Mutations in a nanobody modelled against a Solanoideae protein

The target is a reverse transcriptase zinc-binding domain-containing protein from Solanoideae, possibly a single domain of it.

Target sequence: MFTNNERSRARFTMWLQLHNRLQTTDRLQAWGMDVDQSCKLCKQQLESRDHIYVQCLFTQQVWERIMNWLTWQWNSTTTWDDHLTWCIIRAKGKSLNAQIFKMVYAELVYGIWIERNRRIFENKGRQSEEIAKEIAFTCNVRAPLRIKAKLQQLLF

Starting nanobody, numbered sequentially rather than by an antibody scheme: QVQLQESGGGLVQAGGSLRLSCAASGSGYTINIMGWYRQAPGKEREQVAGITSDGRTNYADSVKGRFTISRDNDTVYLQMNSLKPEDTAVYYCAALAMDLRVFGQFDDYWGQGTQVTVSS

Folding the sequences together gives this model.
């Protein structure tokens, strides 16, 4: 039976492949809707791939909270290339921590994407703490048994 | 997959009114925009009106003041008042939806269309 670990790996790979498809503002423009080009999460800079996932203060707050939950050291990066290098190093191998990282990364990327779209289409937002809590909850629910036992020892 | 079912089309005299409705069905999706397009014989399909899940609307200039789009969850309505013969067309329900199962990928969906005929 294929586990949630395989789903998390597929989500991580799919995210890397889909990154170039952050064009929902193009879809809004095609429907004649007003489009604000600023980042909907932090409202501090223009939206871009590098900003929303690496440089955005909101996203960094989510990462910081998640790393604190996992009791891992958080070291933010400033460029997409450095971010990818960090991700690859953390995700490499078959260790329990590498598997946890891949699952958490996939849920975080998805959660940020969903929150961004919620703000664009529903004009409702949540705080970074709430997003991090949802990611941690989802990871606990979906984790394979081996990972779930480790995560259940952690306090969010 | 999102499926769209239109209803409410028909024949009406100029100056009359019709109300179109469109229900979206499907699981694992968030419907972000719904709206209406129309296509008259020999013309290109054109947007009539659109509405986001948070209620922002857009209208073609040719229908402003006469048509009103509204939305209740995943059902969209088009109230068409003061109809003119040039409004005669096949009206298509359309939606922009995000597939929650395939990492939030966006796709456009279309209904089968409903005929609106405005006689003079």

All structures and binding outcomes described here are computational predictions, not measurements.

The first trial makes Asp108Leu in the binder's CDR3, and the complex is predicted to form less readily. The mutation trades a negative charge for a hydrophobic side chain. Neither version docks reliably in the model, so contacts cannot explain the difference. The starting design remains the current lead.

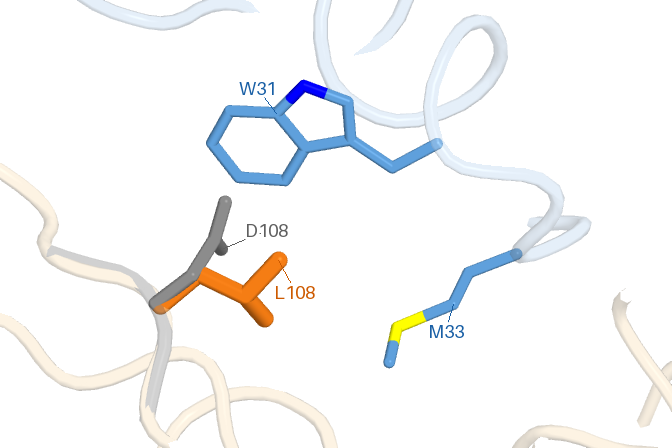
Asp108Leu near target Trp31 and Met33, with the old binder laid onto the new pose, the old side chain in gray, the new one in orange and target residues in blue. The close-ups each come from a single predicted structure, whose polar contacts are dashed; some don't hold up in repeat predictions, and the text doesn't count them.

Introduced into CDR2, Thr52Asn is a predicted setback for binding. A branched side chain bearing a hydroxyl gives way to a longer amide, but the binder's placement is again too uncertain to supply a reason. Thr52 stays.

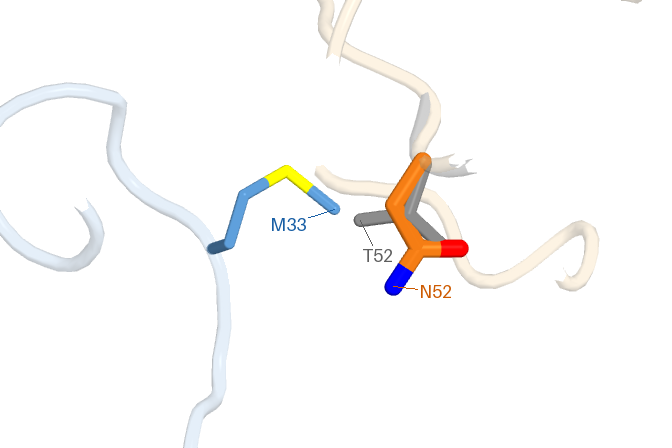
Thr52Asn near target Met33, with the old binder laid onto the new pose.

The next mutation, Asp54Gly in CDR2, is computed to stabilize binding. Whereas the aspartate version has no dependable placement, the backbone of Gly54 forms a hydrogen bond with the backbone of target Phe121. Glycine has no side chain and adopts conformations that other residues find difficult, which may let the loop approach closely. Removing a negative charge near target Glu122 could also help. This variant becomes the current lead.

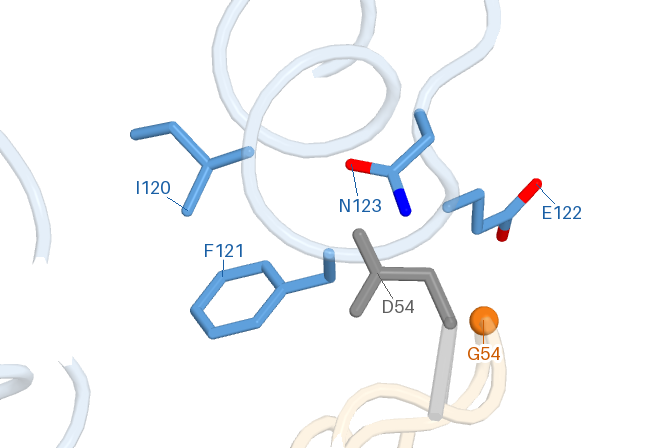
Asp54Gly beside target Ile120, Phe121, Glu122 and Asn123.

Asn58Ser, also in CDR2, presumably makes the binder superior to the current lead in predicted binding. Asn58 hydrogen bonds to the backbone of target Trp31 and Gly32 and rests against Gly32 and Met33. Serine keeps all of this except the bond to Gly32, so added contacts do not account for the gain. A shorter polar side chain may simply fit better where the target's helix gives way to a loop. Ser58 is carried forward.

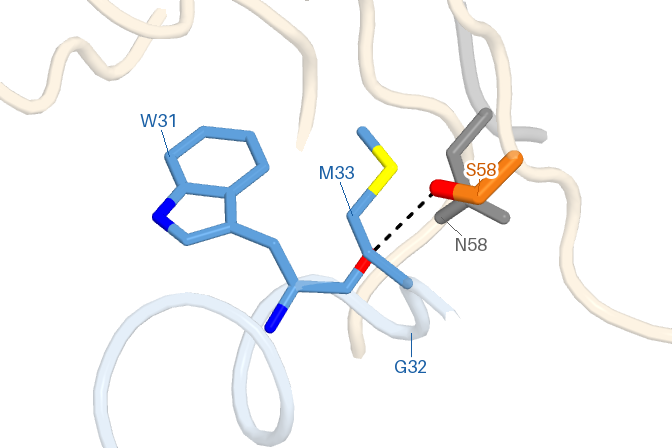
Asn58Ser beside target Trp31, Gly32 and Met33.

If the binder undergoes Gln105Thr in CDR3, the complex is expected to form about as readily as before. Gln105 lies against target Leu16, whereas the shorter threonine makes no lasting contact. Elsewhere, binder Arg56 gains a hydrogen bond to the backbone of target Asp34. These differences may offset each other, or both may be minor. The current lead is unchanged.

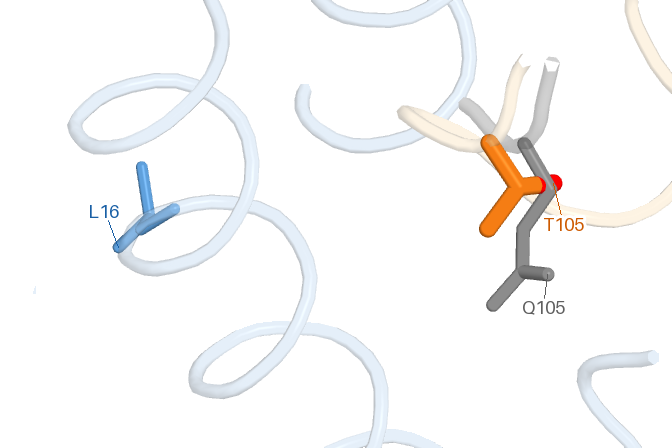
Gln105Thr near target Leu16.

Arg101Phe, in CDR3, is a neutral change for modelled binding. The backbone of Arg101 hydrogen bonds to target Arg9, and the phenylalanine finds no consistent partner, although binder Phe103 now leans on target Trp15. An aromatic ring at position 101 appears to offer no net advantage, and it is not kept.

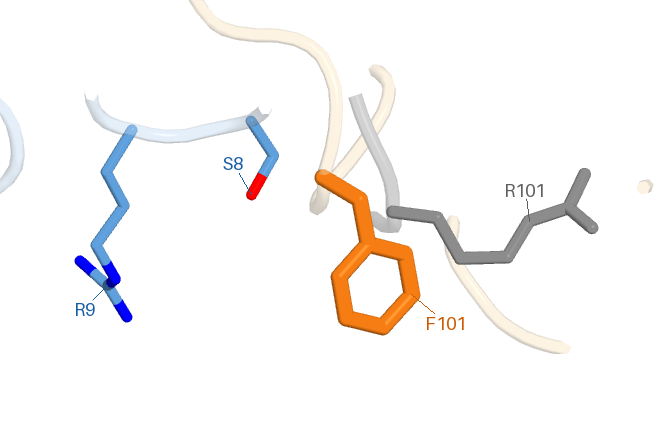
Arg101Phe near target Ser8 and Arg9.

Reversing the charge at the same position with Arg101Glu is also computed to be neutral. Glutamate could in principle pair with target Arg9, but it forms no persistent contact, and the backbone bond is lost. Positive, negative and aromatic side chains all fare alike here, suggesting that this position contributes little. Arg101 remains.

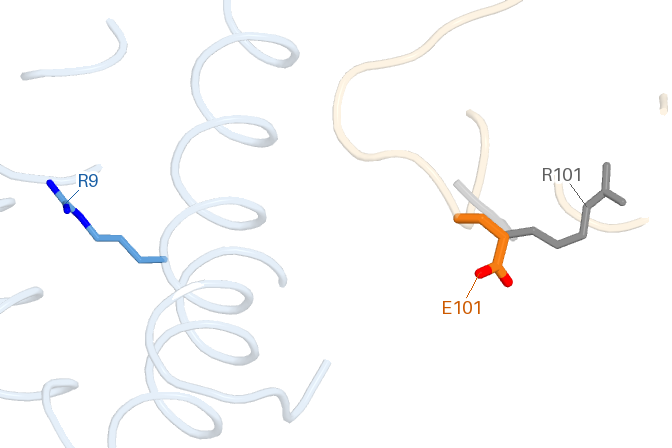
Arg101Glu near target Arg9.

In terms of predicted binding, Phe106Arg in CDR3 makes the binder far inferior to the current lead. Phe106 sits against target Phe121, and its backbone hydrogen bonds to target Arg27. Arginine gives up both interactions, instead contacting target Trp113 and hydrogen bonding to Asn117, with its positive charge close to that of target Arg116. Repulsion and the loss of ring-to-ring contact probably outweigh the new interactions. The mutation is discarded.

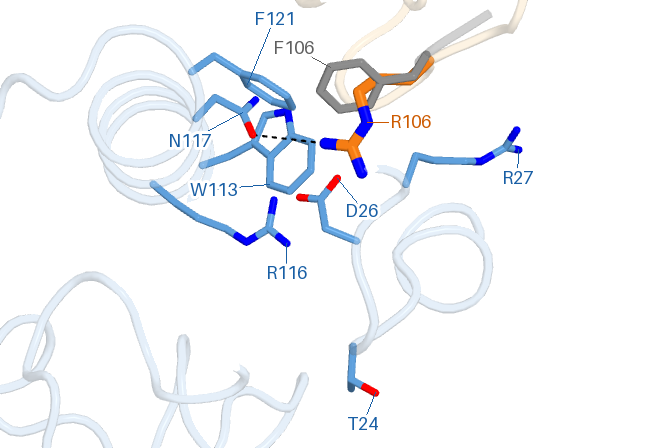
Phe106Arg among target Arg27, Trp113, Arg116, Asn117 and Phe121.

If the binder undergoes Val102Asn and Asp107Gly together, both in CDR3, the complex is predicted to form more readily. Val102 only grazes target Arg9 and Thr13, and Asn102 has an equally faint contact with target Phe12. Position 107 has no regular partner before or after. These contacts do not explain the improvement, which might arise from altered loop shape or flexibility. Neither mutation is tested alone, so neither can take the credit, and both enter the current lead.

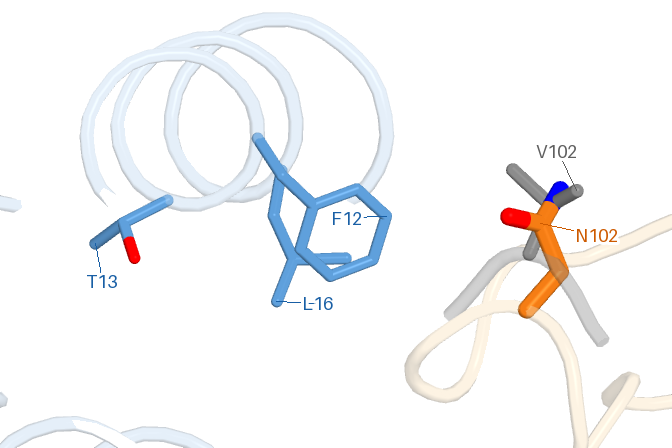
Val102Asn, from the paired mutations, near target Phe12, Thr13 and Leu16.

Introduced into this updated binder, Gln105Thr is a neutral change for predicted binding. Both glutamine and threonine now just brush target Asn20. The agreement with the earlier trial suggests that position 105 is peripheral, at least for these two polar side chains. Gln105 is retained.

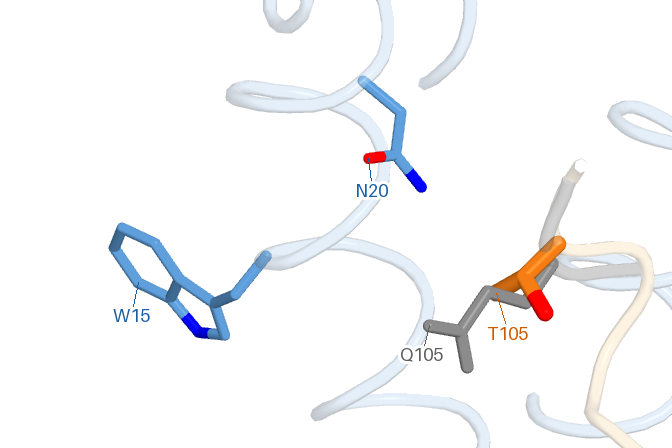
Gln105Thr near target Trp15 and Asn20.

The CDR2 mutation Arg56Trp is computed to leave binding about the same. Arg56 lies along target Met33, and the broad tryptophan ring extends that contact to Asp34 and Val35. Nearby, binder Ser58 exchanges its close fit against target Gly32 for a hydrogen bond to that residue's backbone. Covering more of this target loop evidently need not improve the prediction, and the current lead keeps Arg56.

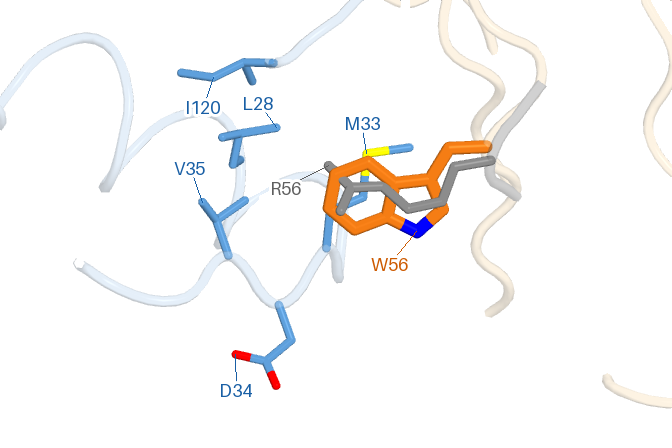
Arg56Trp beside target Met33, Asp34 and Val35.

Gly50Tyr, in CDR2, presumably leaves the binder far inferior to the current lead in modelled binding. Gly50 makes only glancing contact with target Trp31 and Met33, whereas tyrosine presses against both, and the surrounding interface rearranges. Binder Leu96 gains contact with Trp31, Phe106 meets target Thr24, and Asp108 forms a hydrogen bond to Trp31. However, binder Tyr37 loses its bond to the backbone of target Ala30, Gln47 no longer rests on Trp31, and Ser58 loses its bond to the Trp31 backbone.

The likely interpretation is that glycine leaves a hollow for the target's tryptophan, and that filling it pushes this part of the target away from the nanobody framework. Gly50 stays.

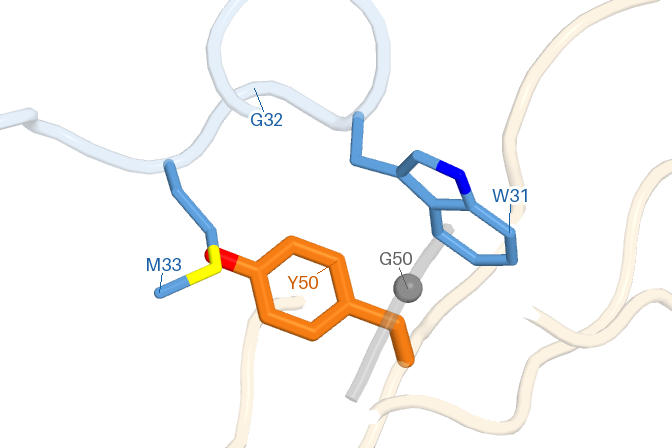
Gly50Tyr beside target Trp31, Gly32 and Met33.

If the binder undergoes Gly104Val in CDR3, the complex is expected to form less readily. The backbone of Gly104 hydrogen bonds to target Trp113. Valine replaces that bond with side-chain contacts to target Tyr110, Trp113 and Ile114, while binder Met98 loses touch with Ile114. Although this patch is hydrophobic, a branched side chain may keep the loop from lying as closely along the helix as glycine allows. The mutation is not adopted.

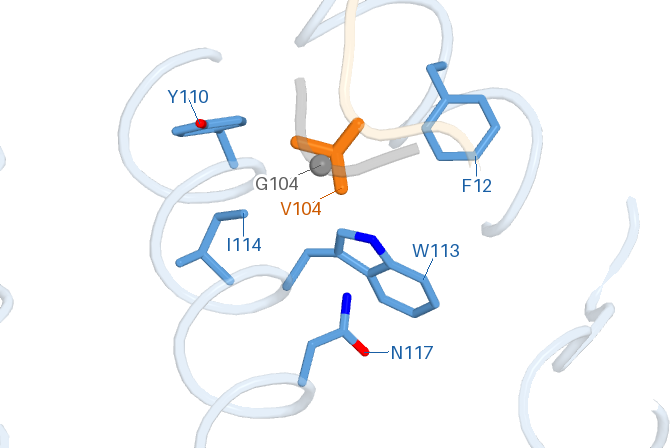
Gly104Val beside target Tyr110, Trp113 and Ile114.

Introduced into CDR2, Gly54Arg is a large predicted setback. Arginine reaches across target Phe121, Glu122 and Asn123 and hydrogen bonds to Asn123, but the backbone bond between position 54 and Phe121 disappears. In CDR3, the backbone of binder Leu100 also loses its bond to target Tyr110. Since both aspartate and arginine do worse than glycine, room or backbone geometry probably matters more here than the sign of the charge. Gly54 is retained.

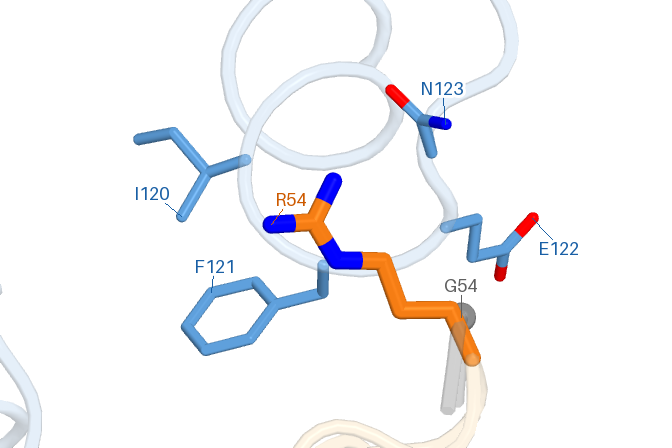
Gly54Arg beside target Phe121, Glu122 and Asn123.

Ala95Leu, at the base of CDR3, is computed to be neutral for binding. Alanine only skims target Trp31, and the larger leucine does no more, so the added bulk seems not to be directed at the target. The current lead keeps Ala95.

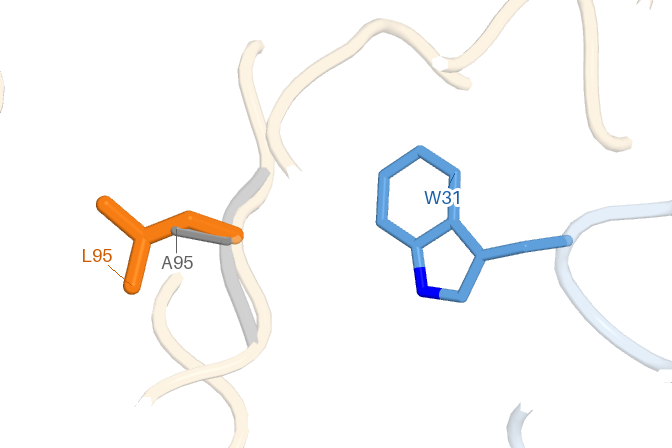
Ala95Leu near target Trp31.

In terms of predicted binding, Phe106Tyr in CDR3 makes the binder superior to the current lead. By this stage Phe106 nestles against target Asn20, Trp113, Asn117 and Phe121. Tyrosine preserves these contacts, extends them to target Gln23, Thr24 and Arg27, and hydrogen bonds to Thr24 and Asn117, although binder Met98 loses contact with target Ile114. The site mixes aromatic and polar groups, which plausibly suits a ring carrying a hydroxyl. Unlike arginine, tyrosine adds hydrogen bonding while keeping the ring and bringing no positive charge toward target Arg116. The mutation is kept.

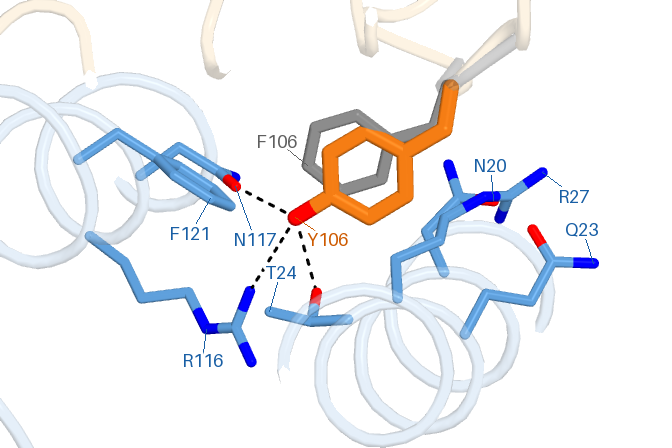
Phe106Tyr among target Asn20, Gln23, Thr24, Arg27, Asn117 and Phe121.

The best design overall carries Asp54Gly, Asn58Ser, Val102Asn, Phe106Tyr and Asp107Gly. It is predicted to bind far better than the starting nanobody, and its interface is modelled with confidence.

Final sequence: QVQLQESGGGLVQAGGSLRLSCAASGSGYTINIMGWYRQAPGKEREQVAGITSGGRTSYADSVKGRFTISRDNDTVYLQMNSLKPEDTAVYYCAALAMDLRNFGQYGDYWGQGTQVTVSS

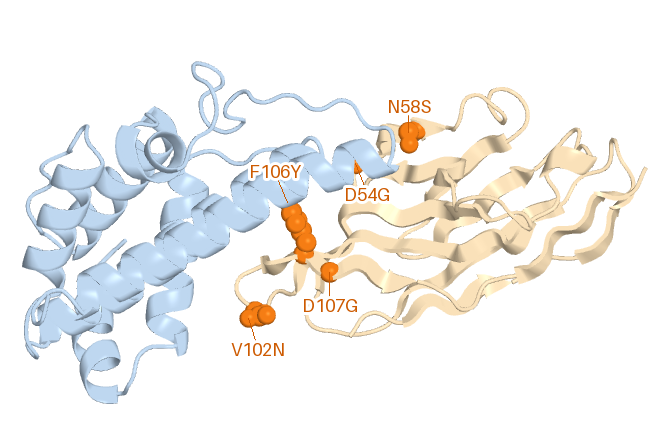
The whole final complex, with the target in pale blue, the binder in pale orange and the side chains that differ from the start as orange spheres.

The predictions favor a binder that holds both Trp31 and Phe121 of this target. Trp31 is enclosed by binder Ile33, Tyr37, Gln47 and Ala94, while Tyr37, Gln47 and Ser58 hydrogen bond to the target backbone at Ala30 or Trp31. This region appears to need open space at binder position 50 and to prefer a small polar residue at 58. Phe121 is covered by binder Asn32, Ile33, Thr52, Leu96 and Tyr106, and its backbone is bonded by Thr52, Ser53 and Gly54.

In CDR3, the predictions favor an uncharged aromatic residue at 106, with tyrosine the best of those tried, and glycine at 104. The backbones of binder Leu100 and Gly104 bond to target Tyr110 and Trp113. Binder Asp108 forms a salt bridge with target Arg27 in the final model, which argues for keeping its negative charge. Asn102 and Gly107 are supported only as a pair, and positions 56, 95, 101 and 105 tolerate the mutations tried without gaining from them.

The changes the predictions disfavor are added bulk in place of the binder's glycines at 50, 54 and 104, a positive charge at 106 facing target Arg116 and, on less certain structural grounds, asparagine at 52 or leucine at 108. On this surface, extra side-chain contact does not appear to compensate for lost backbone hydrogen bonds.